The binder covers a patch of helix and neighbouring strand on an HTH iclR-type domain-containing protein from Sphingopyxis. Small and hydrophobic side chains fill the middle of this surface, with charged ones around the rim. The structures and outcomes described here all come from computation, and none has been measured in an experiment.

Target: MFDPDREKPSADYLLRAMAIMKSMDAGANLISEISYATALPVTTVIRTAAILADDRIIKATLVGSDVELSFIRRGLPLQP

Starting binder, a nanobody: EVQLVESGGGLVQPGGSLRLSCAASGRTDSTLAMAWFRQAPGQEREFVAGISWNGGDTLYADSVRGRFTNSRDNSKNTLYLQMNSLRAEDTAVYYCAAGIIPYPDLWGDASLYLYWGQGTLVTVSS

A model of the two together, with the target as the first chain:
């Protein structure tokens, strides 16, 4: 059941996570908006956001038919 | 942080029924969808059924529509799959998955789910 070798951070993951968080700082908080702003496919945004949420950097909330990502205040902000 | 445990698998004759359970525990506050996938030997993992975390939406693969029913007991954080009219082609290991997939048309993409159970074997054989 438990797998401690779950996907580890990679350079590609870190770049995608930084892009997502930068778009959130700029006001794009829905997954659809983030996908548009970053030019990442929606599926890539979902996969990356799931990892960020598991690490408690962000949380995900349903808003209508989309998902709003928001920072968990106690996390450290990333600076470009 | 989310643990999923499947149960209820077993051996059954064609035409029979089984009910699978998936108990979720841990931090489920960002979980927005749960799904059942299955994998037969030598095959890719295949979507079976999905349900929103709040139980409001359901989706079924064409191969199981009308025979399988997905449901949730929110008080127990448990997903159920009622499987009726079982066929030999339903033989597989069944996995429960959870993730933040709000769009039902994407529930079938296994790569989007971060959390998986270990699976429960269903064998349909004469």
């Amino acid at each position: 059941m438990f797998d401690p070798d779950r996907e580890k951070p990679s350079a590609d993951y870190l770049l995608r996570a930084m892009a997502i968080m930068k778009s959130m700082d700029a006001g794009a908080n829905l997954i659809s908006e983030i996908s548009y702003a970053t030019a990442l496919p929606v599926t890539t945004v979902i996969r990356t956001a799931a990892i960020l949420a598991d690490d408690r950097i962000i949380k995900a909330t349903l808003v209508g038919s989309d998902v709003e990502l928001s920072f968990i205040r106690r996390g450290l902000p990333l600076q470009p | 942080e989310v643990q999923l445990v499947e149960s209820g698998g077993g051996l059954v004759q064609p035409g029979g029924s089984l009910r699978l359970s998936c108990a979720a525990s841990g931090r489920t506050d960002s979980t927005l969808a749960m799904a059942w996938f299955r994998q037969a030997p030598g095959q890719e993992r295949e979507f079976v059924a999905g349900i929103s975390w709040n139980g409001g939406d359901t989706l079924y693969a064409d191969s199981v529509r009308g025979r399988f029913t997905n449901s949730r007991d929110n008080s127990k954080n448990t997903l159920y799959l009622q499987m009726n009219s079982l066929r030999a082609e339903d033989t597989a290991v069944y996995y429960c998955a959870a993730g933040i997939i709000p769009y039902p048309d994407l529930w079938g993409d296994a790569s989007l789910y971060l959390y998986w159970g270990q699976g429960t074997l269903v064998t349909v054989s004469s």

Residues are numbered sequentially along each chain, without an antibody numbering scheme. The binder's CDR3 lies across the target helix running through T43, R47, A50 and D54, while CDR1 meets the strand at A60 and L62. Each step is compared with the reference, the best design so far.

## Step 1: positions 100 and 112

Changing I to F at position 100 and L to T at position 112 is predicted to be strongly deleterious. In the reference, these CDR3 residues cover the target's helix, I100 against A49, A50 and nearby A60, and L112 against T43, I46 and R47. The variant has no reliable docked arrangement. A ring may crowd the alanines, and threonine offers less hydrophobic surface, but the two effects cannot be separated.

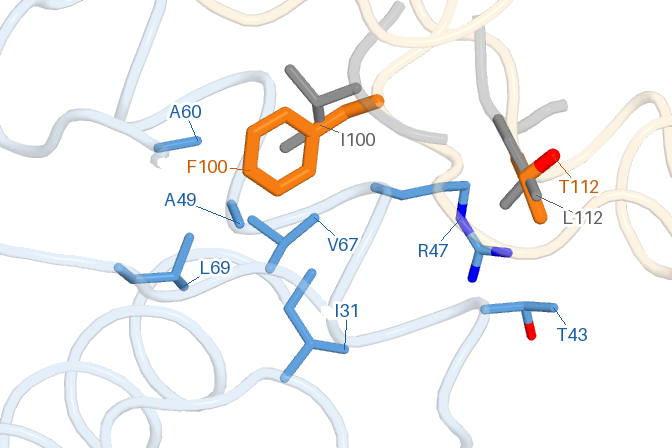
I to F at 100 and L to T at 112 near target T43, R47, A49 and A60, with old side chains gray, new ones orange and target residues blue. In every panel, a dashed line is a polar contact in that particular model; some don't hold up in repeat predictions, and the text doesn't count them.

## Step 2: position 103

Y to L at position 103 is predicted to be neutral, so the reference stays. The tyrosine touches target V42, I46 and D66 and hydrogen-bonds to D66, whereas leucine rests against S65. Binder L32 gains target T61, and binder L106 loses T43. The hydrogen bond appears dispensable.

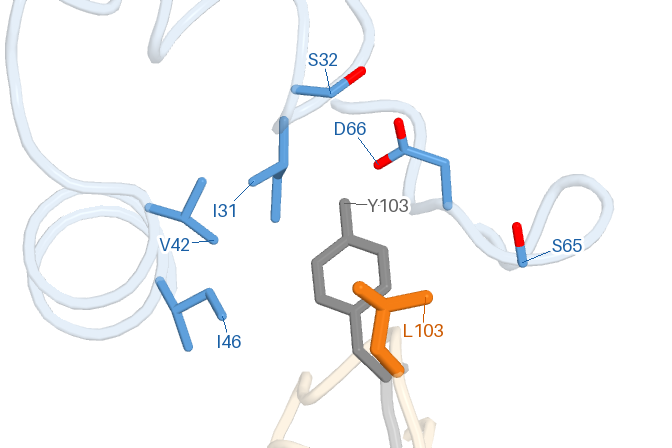
Y to L at 103 beside target V42, I46, S65 and D66.

## Step 3: position 114

L to S at position 114 is expected to reduce affinity. Leucine lies against target A50 and D54, while serine only grazes A50. Binder I101 picks up target I46, and binder D109 forms a salt bridge with R47, but these apparently cannot replace the lost hydrophobic cover.

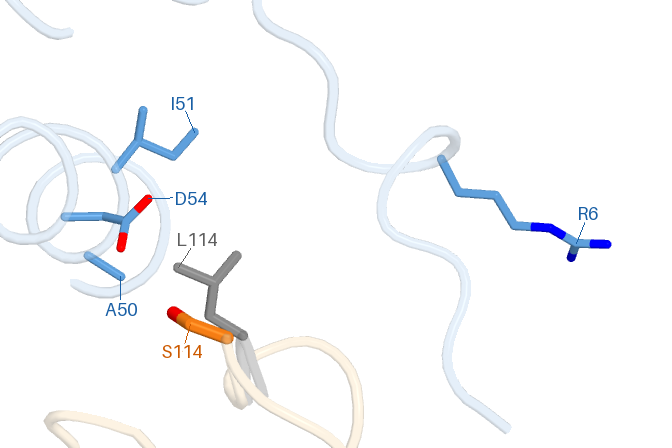
L to S at 114 near target A50 and D54.

## Step 4: positions 100 and 102

A large loss of affinity is expected from I to D at position 100 with P to M at position 102. The old residues sit on the target's alanine patch and V67, respectively, and the variant cannot be placed with confidence. Burying a charge is usually costly, and removing proline may loosen the loop. Either could be responsible.

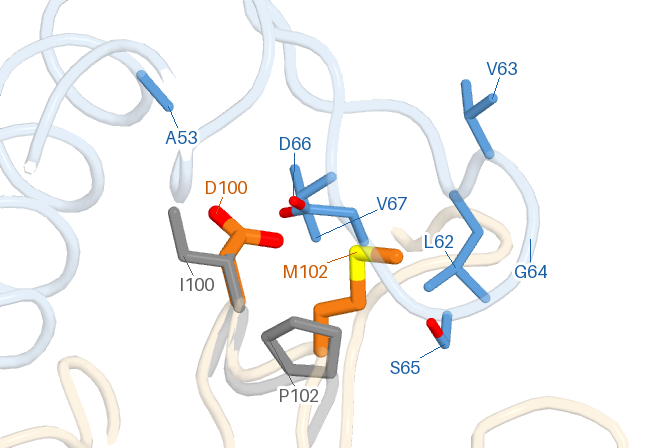
I to D at 100 and P to M at 102, laid onto the reference's pose near target A53, L62, D66 and V67.

## Step 5: positions 100 and 114

I to F at position 100, paired with L to D at position 114, is predicted to be highly deleterious. Both original side chains touch target A50, and no dependable complex emerges without them. The ring may fit poorly, and the aspartate could be repelled by target D54.

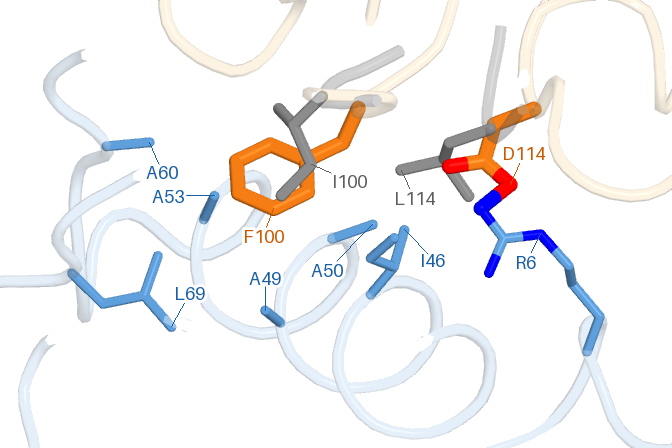
I to F at 100 and L to D at 114 around target A49, A50, A53 and A60.

## Step 6: positions 103 and 111

Together, Y to N at position 103 and S to Y at position 111 are expected to lower affinity. Asparagine keeps none of the tyrosine's contacts. Binder Y111 leans on target R47, and backbone hydrogen bonds from positions 111 and 113 replace the serine's bond to it. Meanwhile, binder L106 loses target T43 and binder L112 loses R47, so reduced nonpolar contact may outweigh the additions.

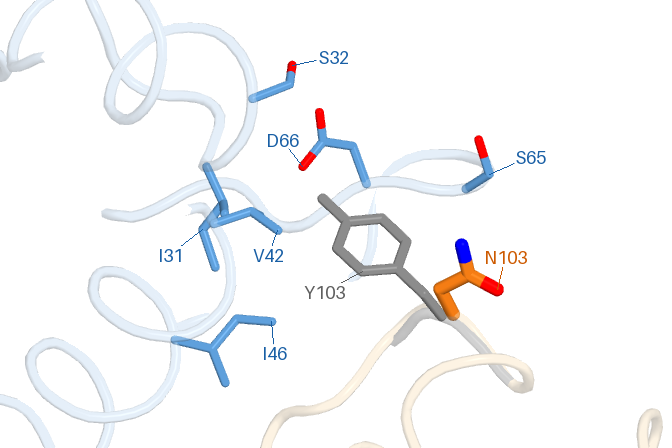
Y to N at 103 near target V42, I46 and D66.

## Step 7: position 30

S to N at position 30, in CDR1, is predicted to be beneficial, and this design becomes the reference. Serine's hydrogen bond to the target's A60 backbone gives way to a light touch on A53. Elsewhere, binder L32 gains target T61, I101 gains I46, and L114 gains F2. The benefit may come from the way the whole binder settles.

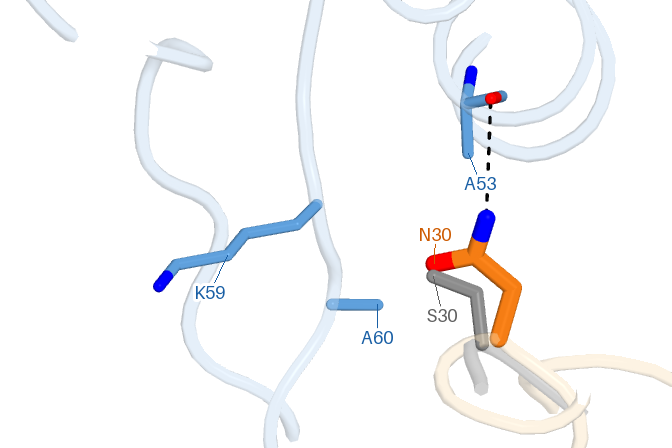
S to N at 30 beside target A53, K59 and A60.

## Step 8: positions 27 and 109

With R to N at position 27 and D to Y at position 109, predicted affinity falls sharply. Binder R27 lies against target R56 despite their shared positive charge, and binder D109 has no lasting partner. The variant finds no convincing position on the target, and the old contacts do not reveal which change is responsible.

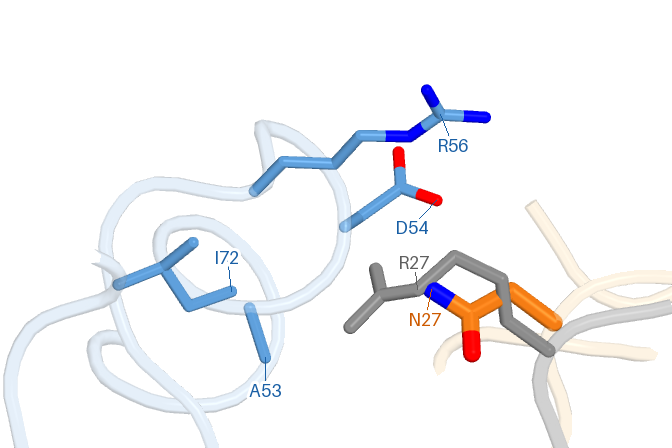
R to N at 27 near target D54 and R56.

## Step 9: positions 27, 102 and 111

The combination of R to A at position 27, P to S at position 102 and S to Q at position 111 is predicted to be deleterious. Alanine loses target R56. Proline nestles among target I31, I46, D66 and V67, whereas serine keeps D66 and hydrogen-bonds to the S65 backbone. Binder Q111 makes a backbone hydrogen bond with target R47, and binder I101 leaves I46. Trading hydrophobic contact for polar bonds seems a poor exchange here.

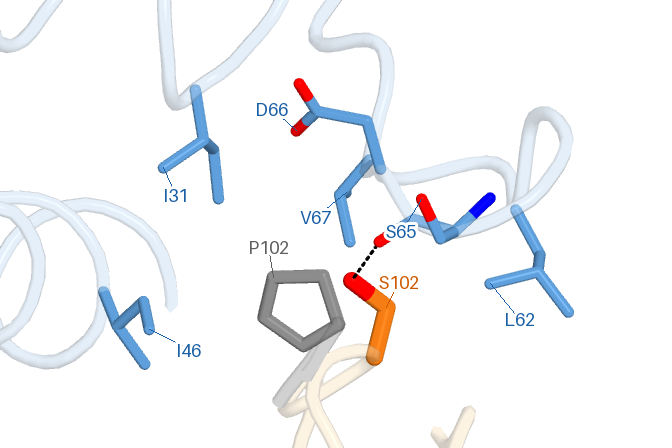
P to S at 102 among target I31, I46, S65, D66 and V67.

## Step 10: positions 111, 112 and 113

S to G at position 111, L to T at position 112 and Y to M at position 113 are expected to reduce affinity severely. No trustworthy binding arrangement remains. Of the original residues, only L112 has substantial contacts, with target T43, I46 and R47. That makes its loss a plausible cause, though glycine could also destabilize the loop.

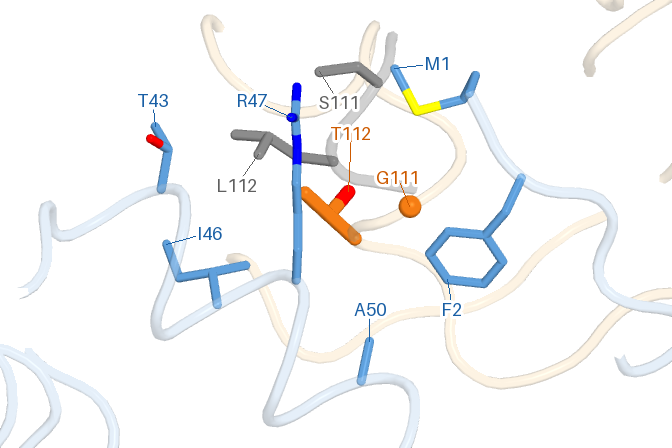
S to G at 111 and L to T at 112 near target F2, T43, I46 and R47.

## Step 11: position 110

A to S at position 110 leaves predicted affinity essentially unchanged and is not kept. Alanine only brushes target F2, and serine has no regular partner, so there seems little to gain or lose.

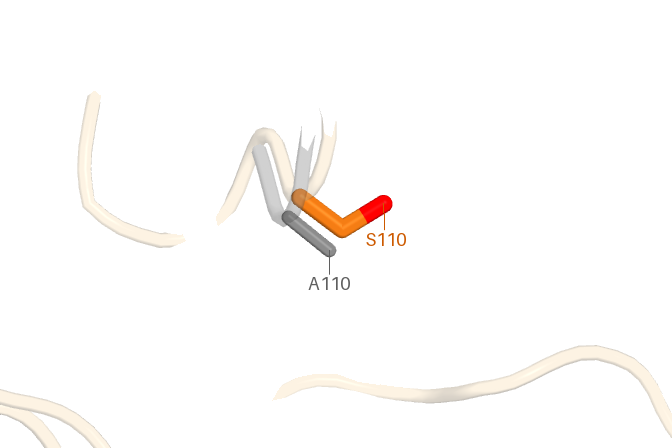
A to S at 110, with no target residue close enough to show.

## Step 12: position 114

L to V at position 114 is predicted to be strongly deleterious. Leucine now spans target F2, P4, A50 and D54, but valine holds only A50. Binder L32 also loses target T61. Hydrophobicity alone appears insufficient: the side chain probably needs leucine's reach.

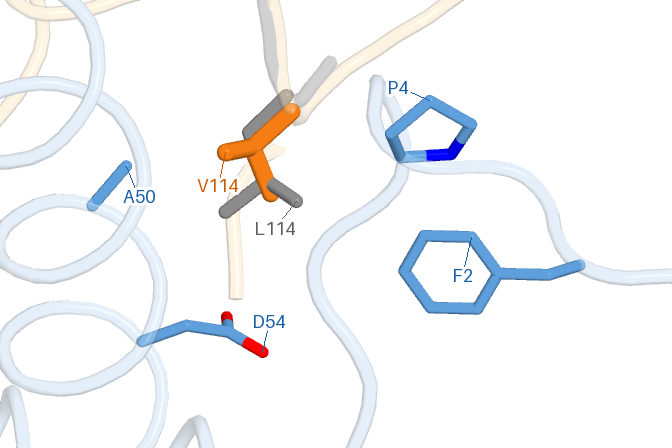
L to V at 114 among target F2, P4, A50 and D54.

## Step 13: positions 30, 109 and 114

Affinity is expected to drop steeply with N to D at position 30, D to H at position 109 and L to F at position 114. Position 30 still skims target A53, and 109 remains unengaged. Phenylalanine keeps target A50 and D54 but exchanges F2 and P4 for R6 and I51. It may suit the site less well, although the altered charges could also matter.

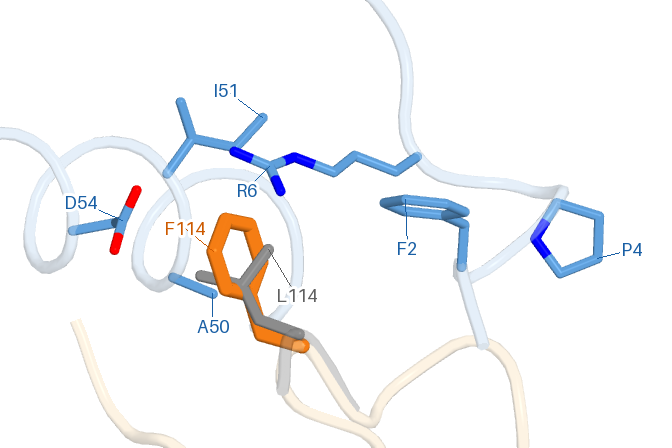
L to F at 114 among target F2, P4, R6, A50, I51 and D54.

## Step 14: positions 32 and 106

L to F at position 32 with L to D at position 106 is predicted to be very deleterious. Phenylalanine retains leucine's partners, target A60, T61, L62 and V67. Aspartate gives up target T43 and hovers near V42 and I46, while binder I100 loses A60. A charge beside nonpolar surface may be costly, and the larger ring may shift its neighbours.

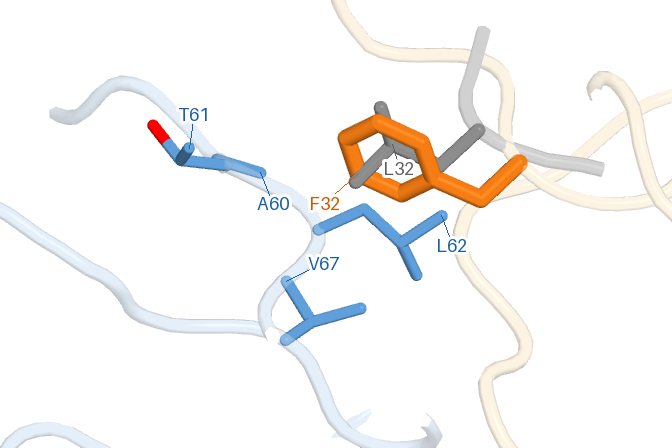
L to F at 32 against target A60, T61, L62 and V67.

## Step 15: position 100

I to V at position 100 is expected to reduce affinity. Isoleucine's close fit against target A49, A50 and A60 becomes a scattering of faint contacts. Binder N30 gains target K59 and a hydrogen bond to the A60 backbone, but binder L32 loses T61 and L62, and I101 loses I46. Even slight shortening seems to leave this central site underfilled.

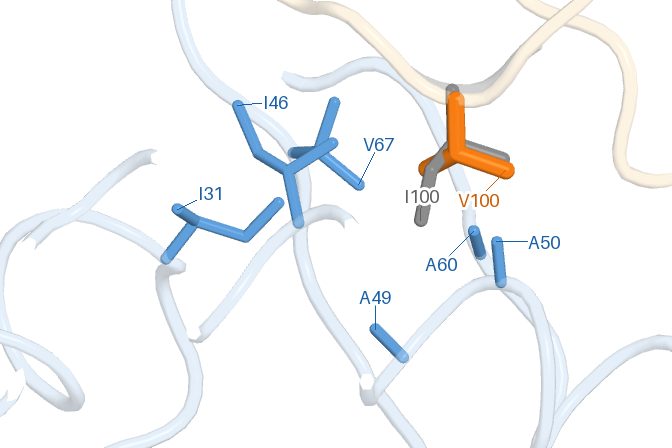
I to V at 100 near target I46, A49, A50 and A60.

## Step 16: positions 31, 103 and 105

T to V at position 31, Y to F at position 103 and D to N at position 105 are jointly predicted to be beneficial, and all enter the reference. Positions 31 and 105 stay clear of the target. Phenylalanine lies against target S65 and D66, giving up V42 and the hydrogen bond to D66. Binder framework residue R45 gains target M1, while binder I101 loses I46. These contacts do not explain the gain or single out one change.

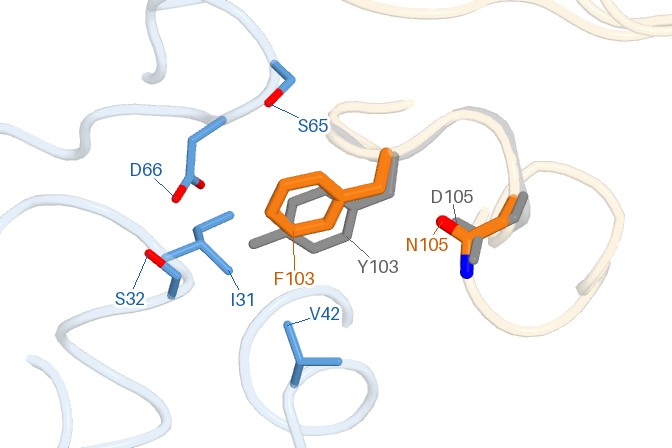
Y to F at 103 and D to N at 105, with target S32, V42, S65 and D66.

## Step 17: positions 32 and 56

L to T at position 32 plus G to D at position 56 is expected to enhance affinity, giving a new reference. Threonine keeps target L62 and V67 but releases A60 and T61, and the binder's new D56, in CDR2, has no stable partner. Binder N30 gains target K59, binder N54 gains L62, and I101 regains I46, though I100 loses A49. A smaller residue at 32 may let its neighbours approach, but neither change is tested alone.

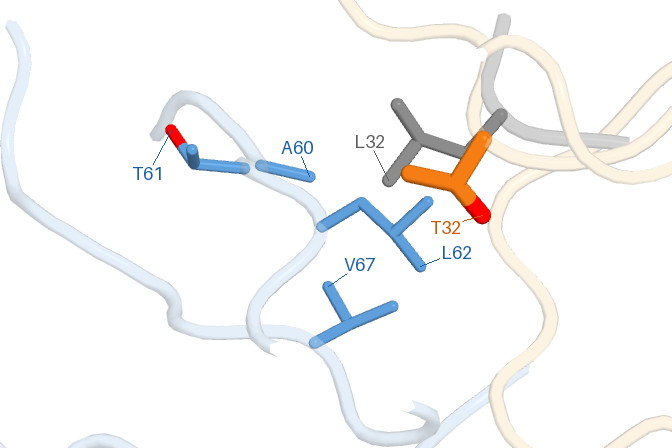
L to T at 32 beside target A60, T61, L62 and V67.

## Step 18: positions 111, 113 and 114

S to K at position 111, Y to R at position 113 and L to F at position 114 are predicted to be severely deleterious. In the reference, binder S111 hydrogen-bonds to target R47, Y113 grazes F2, and L114 fills its site beside A50. The variant has no credible docked structure. Added positive charge near R47 and the bulkier ring are both possible causes.

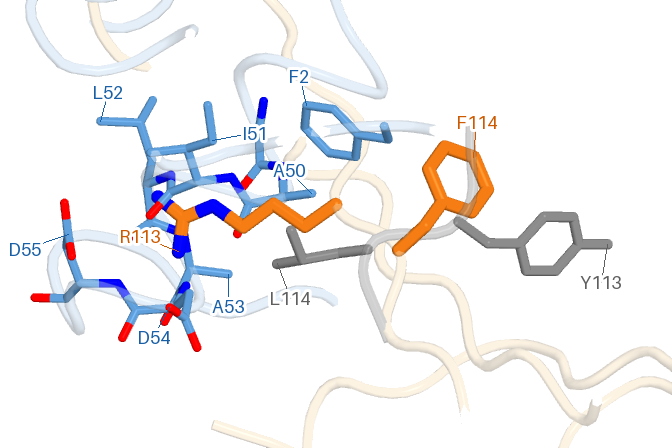
Y to R at 113 and L to F at 114, laid onto the reference's pose near target F2, A50 and D54.

## The final design

The best design is the one from step 17, with a confidently modelled interface and much better predicted binding than the start. It carries N30, V31, T32, D56, F103 and N105.

Final binder: EVQLVESGGGLVQPGGSLRLSCAASGRTDNVTAMAWFRQAPGQEREFVAGISWNGDDTLYADSVRGRFTNSRDNSKNTLYLQMNSLRAEDTAVYYCAAGIIPFPNLWGDASLYLYWGQGTLVTVSS

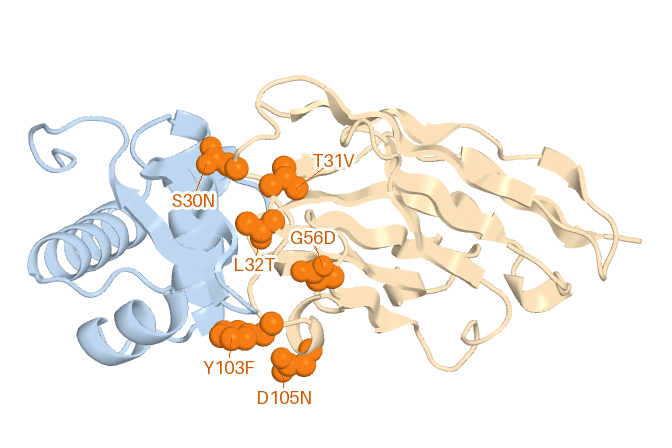
The final complex, with the target pale blue, the binder pale orange and side chains that differ from the start as orange spheres.

The predictions favor closely fitting aliphatic side chains in CDR3: I100 by target A60, and L114 across target F2, P4, A50 and D54. Smaller replacements are deleterious at both positions, and every combination placing a ring or an acid there fares badly. Binder P102, by target I31, I46 and V67, and L112, by T43, I46 and R47, also look worth keeping, though they are only changed in combinations.

Around this core, the modelled interface keeps hydrogen bonds from binder S111 to target R47 and from binder Y115 to target D54. The predictions favor asparagine at binder position 30 and, alongside other changes, threonine at 32 and phenylalanine at 103, where a hydroxyl appears unnecessary. They argue against shrinking or crowding the hydrophobic core, putting charge into it, or sacrificing its fit for an extra polar bond.